# Reading a nanobody interface with the ribonuclease VapC

The target is VapC, a bacterial ribonuclease of the kind found in toxin–antitoxin systems.

Target sequence: MALLVDTCGWIEWLTDDTLAESFRPYLENIDRLVVPTAIQFELYKWVCRERDSEQALRVIALTEQGRVIPLSTALALYAAELAIEHKLSFADAIIYATARQADVQLVTSDDHFEGLPWVIYFPKKPRGEGPLAD

Starting nanobody sequence: EVQLVESGGGLVQPGGSLRLSCAASGFAFSFFDMSWVRQAPGKGLEWVSYISYNGGTTNYADSVKGRFTISRDNSKNTLYLQMNSLRAEDTASYYCARKKILSDRLDVWGQGTLVTVSS

The two are predicted to dock like this:
Amino acid sequence: MALLVDTCGWIEWLTDDTLAESFRPYLENIDRLVVPTAIQFELYKWVCRERDSEQALRVIALTEQGRVIPLSTALALYAAELAIEHKLSFADAIIYATARQADVQLVTSDDHFEGLPWVIYFPKKPRGEGPLAD
Amino acid sequence: EVQLVESGGGLVQPGGSLRLSCAASGFAFSFFDMSWVRQAPGKGLEWVSYISYNGGTTNYADSVKGRFTISRDNSKNTLYLQMNSLRAEDTASYYCARKKILSDRLDVWGQGTLVTVSS
């Protein structure tokens, strides 16, 4: 079953953070994922900031295993309607519209999507300390 | 499954050399800073060395500086510790450990490999 994993899910998985285990089943088969170019933008920007452009390009190459969907005129207009209806930001509206157009569920920990149709929502967890933390 | 597996430990005479390896799996190794930590028999943990995710920055405990070299090969998901001029006080179990992103904590540890320096 095809799914769309939000940027926050990719980052949780890449950094092995508190929700990594929740997102891992959806990221085990990247070739079954829908990937909006808006998410590629967010991932590239985040990884460049936190690491470097070489690592960012490796992450983008990984996302290319999925079905990459660019922002078309039709998708942009649909996203604008969803943004007005659900009070979503620019990027969130494009991501949600992409999932709706592709007829897939959106998997996210972003609370702006909580309660929206066709969303699998994981609430964020407080970070725990490792057993050998200072 | 996130895993770190050390190897290369053994018995060596004072002044000798050993190279430890740590094979990483189940996570994006090249994204994480790494450390070596050791524990002498009956003692507490002692940090040994650190290397940044891309190998650009390394740091050493004063007790090993000039004798030990940390390195990594991100294409092989492997961390290394070259130990030269070994001394009896280097006898310990050596652990590789992963540094948690945006933290000073070490959140994933290997099982350890024993290094014994004895005549």

The site is mostly helical, comprising target residues Leu14, Thr15, Arg24, Trp46, Val47, Glu50, Arg51, Gln55, Arg58, Val59 and Leu62, with Asp16 and Asp52 in loops. Numbering runs sequentially along each chain, without an antibody scheme.

Structures and outcomes are computed, not measured: binding changes are a model's assessment of each predicted interface. Each candidate makes one replacement in the parent, the best design so far.

## 1. R98I

What happens when the binder's Arg98, at the base of CDR3, gives up its charge to become isoleucine?

Result: Predicted binding is essentially unchanged. Neither the starting design nor the candidate is placed reliably on the target, so there are no contacts to compare. Arg98 stays.

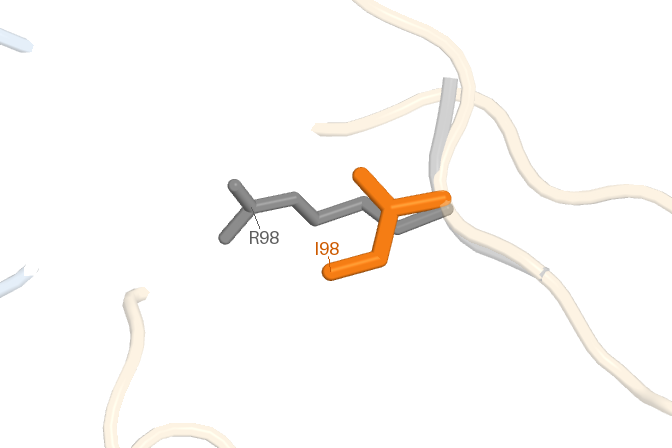
R98I, with the old binder laid onto the new pose and no target residue near enough to draw; close-ups show old side chains in gray, new ones in orange and target residues in blue. Each close-up shows one of several predicted models, with close polar atoms joined by dashes; only those that persist from model to model count as bonds in the text.

## 2. R98L

How does leucine, an isomer of isoleucine, fare in the same place?

Result: R98L scores below the parent and is dropped. The binding mode is still uncertain, so contacts cannot tell us why two such similar side chains fare differently.

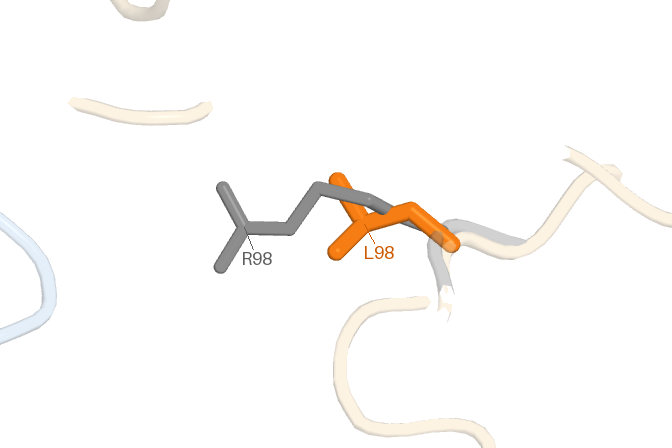
R98L, with the old binder laid onto the new pose and no target residue within drawing range.

## 3. N54S

Does it matter if Asn54 in CDR2 shrinks to serine?

Result: The calculation has no clear preference, and Asn54 remains. Both residues are small and polar, and neither gives a dependable model of the complex.

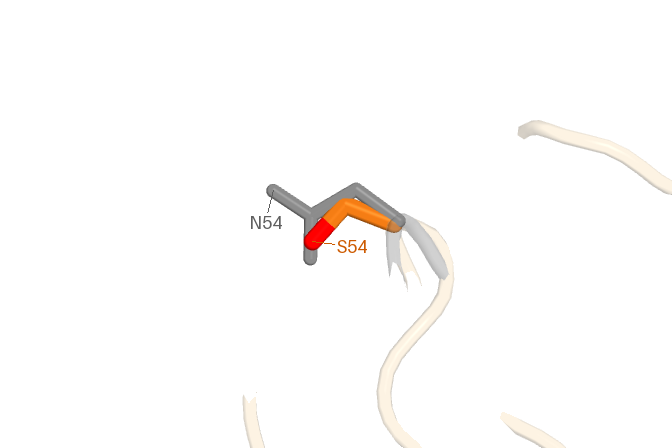
N54S, with the old binder laid onto the new pose and no target residue close enough to show.

## 4. F32K

What follows from exchanging the ring of Phe32 in CDR1 for a charged lysine?

Result: Predicted binding is weaker, so Phe32 is retained. Losing aromatic surface may be the cost, but with neither version convincingly docked, that is only a guess.

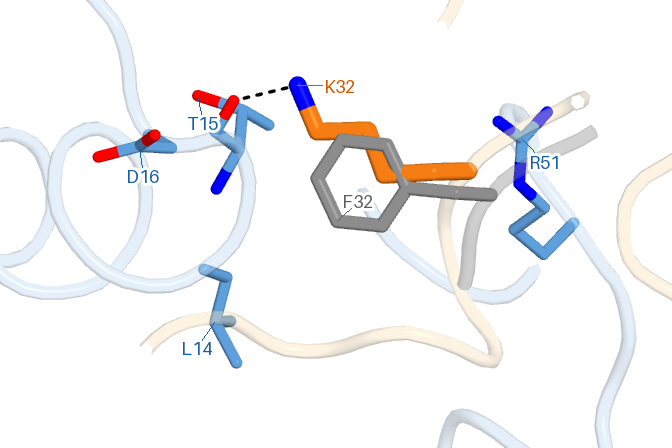
F32K beside target residues Leu14, Thr15, Asp16 and Arg51.

## 5. L102R

Suppose the hydrophobic Leu102 in CDR3 becomes arginine: how does the design respond?

Result: L102R is favored by the calculation and becomes the parent. The leucine version has no settled position, whereas Arg102 forms a salt bridge with the target's Glu50. Pairing opposite charges plausibly helps fix the nanobody in one orientation.

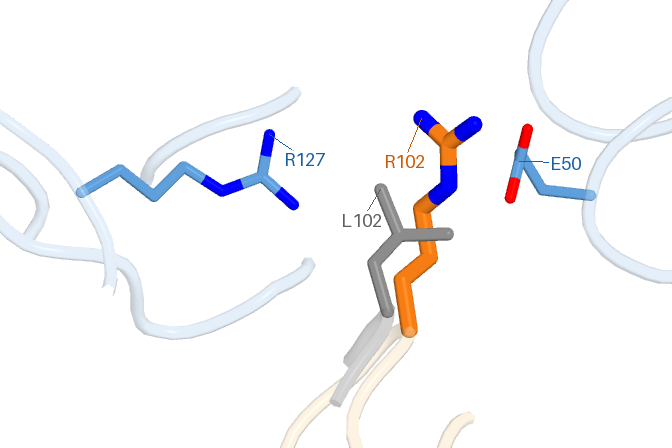
L102R with target residues Glu50 and Arg127.

## 6. D104K

What does reversing a nearby CDR3 charge, from Asp104 to lysine, do?

Result: The candidate scores about level with the parent, which keeps Asp104. Neither side chain touches the target consistently. Extra positive charge seems to count for little without a partner.

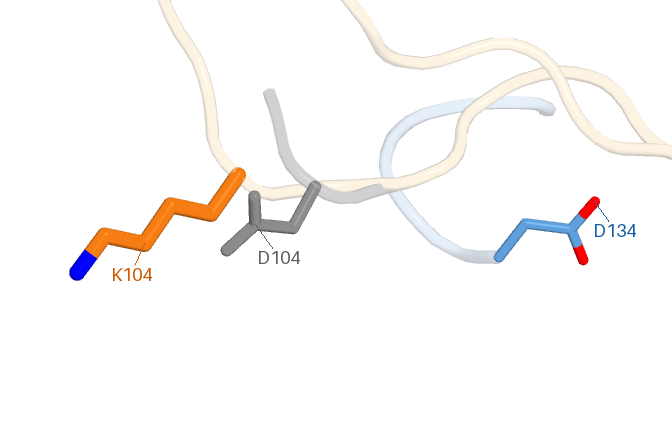
D104K with the target's Asp134.

## 7. Y53L

Can leucine stand in for Tyr53 in CDR2?

Result: Predicted binding is greatly reduced, and Y53L is discarded. The tyrosine lies against the target's Arg51, Asp52 and Gln55, and hydrogen-bonds to Asp52 and the backbone of Arg51. Leucine offers neither a flat ring nor a hydroxyl, and with it the model no longer places the binder reliably.

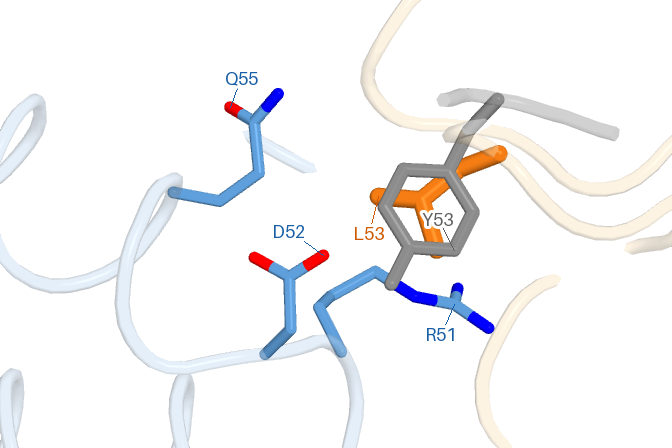
Y53L among target residues Arg51, Asp52 and Gln55.

## 8. Y53A

What about the much smaller alanine at position 53?

Result: This candidate scores far below the parent, so Tyr53 stays. A methyl group cannot reproduce the tyrosine's packing or hydrogen bonds, and the pose again becomes uncertain. Since a small residue also scores poorly, crowding is unlikely to be the whole explanation for leucine.

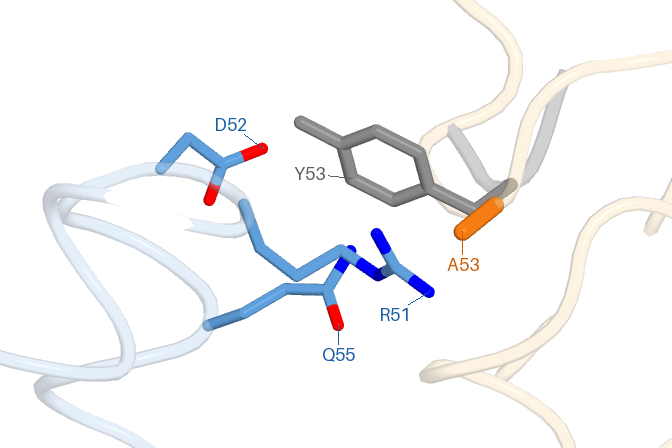
Y53A with target residues Arg51, Asp52 and Gln55.

## 9. N54R

The binder's Asn54 only grazes the target's Asp52, so how does an arginine there compare?

Result: N54R is inferior by the score and is set aside. No dependable pose emerges, despite the neighboring acid. Serine made little difference in the starting design, so arginine's length or charge may be awkward here, though the contacts do not establish this.

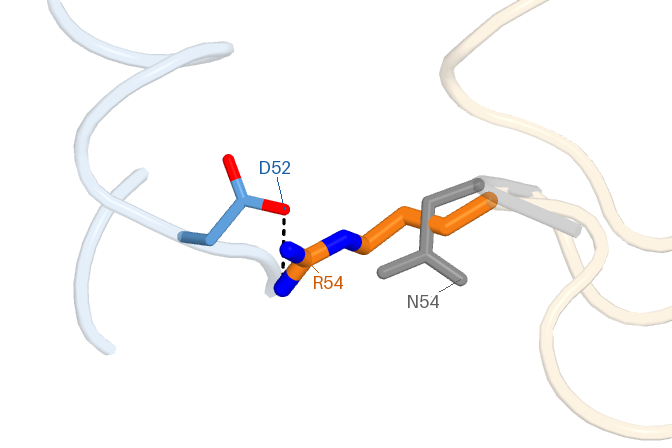
N54R next to the target's Asp52.

## 10. R102K

Does the interface distinguish lysine from arginine at CDR3 position 102?

Result: Predicted binding is about the same, and Arg102 is carried forward. Lysine preserves the salt bridge with the target's Glu50 and also rests against that residue. A positive charge on a long side chain appears to matter more than which group carries it.

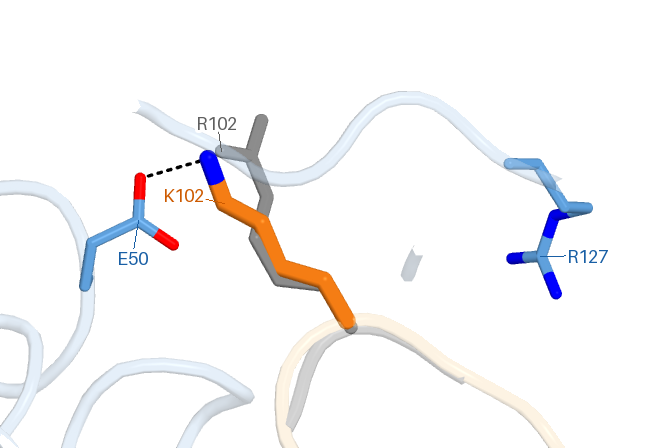
R102K with target residues Glu50 and Arg127.

## 11. Y53K

Tyr53 of the binder also adjoins the target's Asp52, so what does lysine do in its place?

Result: Y53K is strongly disfavored by the calculation and goes no further. Lysine could in principle pair with Asp52, but it would also sit near the positive Arg51, and the well-defined pose disappears. Taken with leucine and alanine, this suggests a need for tyrosine's ring and hydroxyl, although their contributions are not separated.

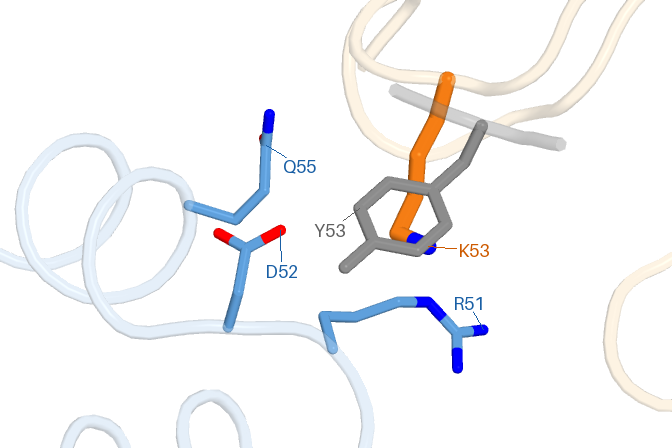
Y53K beside target residues Arg51, Asp52 and Gln55.

## 12. A28F

What happens when Ala28 in CDR1 grows into phenylalanine?

Result: Predicted binding is stronger, making A28F the new parent. Alanine hardly reaches the target's Leu14, while phenylalanine settles against Trp13, Leu14 and Leu62. The ring probably buries a hydrophobic patch that the methyl group leaves uncovered.

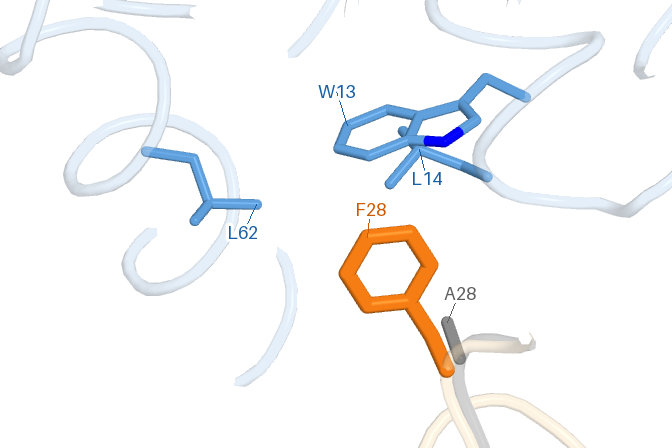
A28F with target residues Trp13, Leu14 and Leu62.

## 13. F28E

How does glutamate compare with the newly installed Phe28?

Result: F28E scores below the parent, and phenylalanine stays. Packing against the target's Trp13, Leu14 and Leu62 dwindles to a slight touch on Leu14. The binder's Phe31 picks up a contact with the target's Val59, apparently too little to compensate. Like alanine, glutamate seems unable to cover this nonpolar surface.

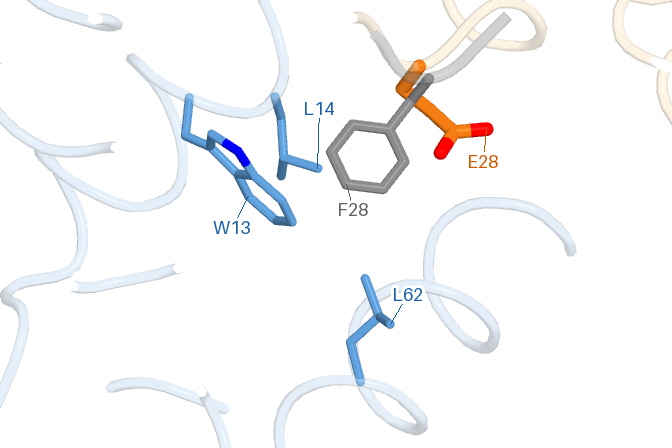
F28E beside target residues Trp13, Leu14 and Leu62.

## 14. I101Y

What is the effect of turning Ile101 in CDR3 into tyrosine?

Result: I101Y is superior by the score and becomes the parent. Isoleucine rests only on the target's Thr15. Tyrosine keeps that contact, extends to Trp46 and Arg51, and hydrogen-bonds to Glu50. A ring with a polar tip likely suits this mix of aromatic and charged neighbors.

The surrounding contacts shift too. The binder's Phe28 gains the target's Val59, Phe31 trades Val47 for Thr15, and Arg102 loses packing against Glu50 while keeping its salt bridge.

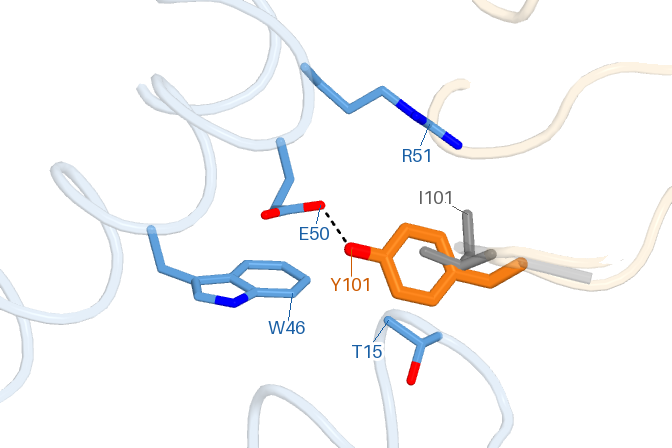
I101Y among target residues Thr15, Trp46, Glu50 and Arg51.

## 15. F32L

Can leucine take over from Phe32 in CDR1?

Result: Predicted binding is reduced, so Phe32 is kept. The ring sits against the target's Thr15, whereas leucine only brushes Thr15 and Arg51. Lysine also scored lower here, which suggests that the ring's size and shape matter beyond simple hydrophobicity.

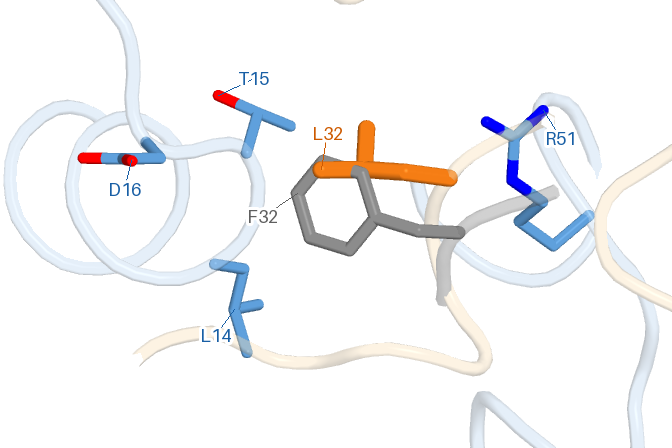
F32L with target residues Leu14, Thr15, Asp16 and Arg51.

## What VapC asks of a binder

The best design overall is A28F/I101Y/L102R. It scores far above the start, with a moderately confident predicted interface.

Final sequence: EVQLVESGGGLVQPGGSLRLSCAASGFFFSFFDMSWVRQAPGKGLEWVSYISYNGGTTNYADSVKGRFTISRDNSKNTLYLQMNSLRAEDTASYYCARKKYRSDRLDVWGQGTLVTVSS

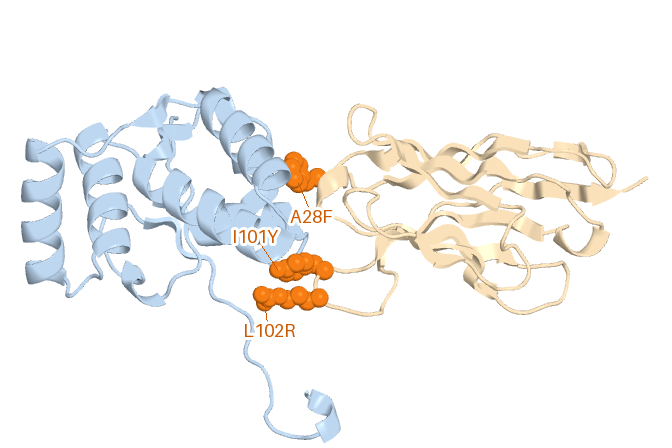
The whole final complex, with the target in pale blue, the binder in pale orange and side chains that differ from the start as orange spheres.

The predictions favor aromatic side chains at four tested binder positions. Phe28 covers the target's Leu14, Arg58, Val59 and Leu62 in the final model, and Phe32 rests on Thr15. Tyr53 combines packing with hydrogen bonds around Arg51, Asp52 and Gln55, and is the most sensitive position tested. Tyr101 spans Thr15, Trp46 and Arg51 while hydrogen-bonding to Glu50. Beside it, position 102 favors arginine or lysine to pair with Glu50.

Other binder residues complete the modelled interface. Arg98 forms a salt bridge with the target's Asp16, though its replacements were tried only before a reliable pose existed. Three untested positions also make contact: Phe31 lies against Thr15, Trp46 and Arg51, Ser30 hydrogen-bonds to Gln55, and the Gly26 backbone hydrogen-bonds to Arg24.

The calculations argue against giving up the rings at 28, 32 and above all 53, and against arginine at 54 or leucine at 98. Added positive charge is favored only where it forms a modelled salt bridge, and merely placing it near an acidic residue is not enough.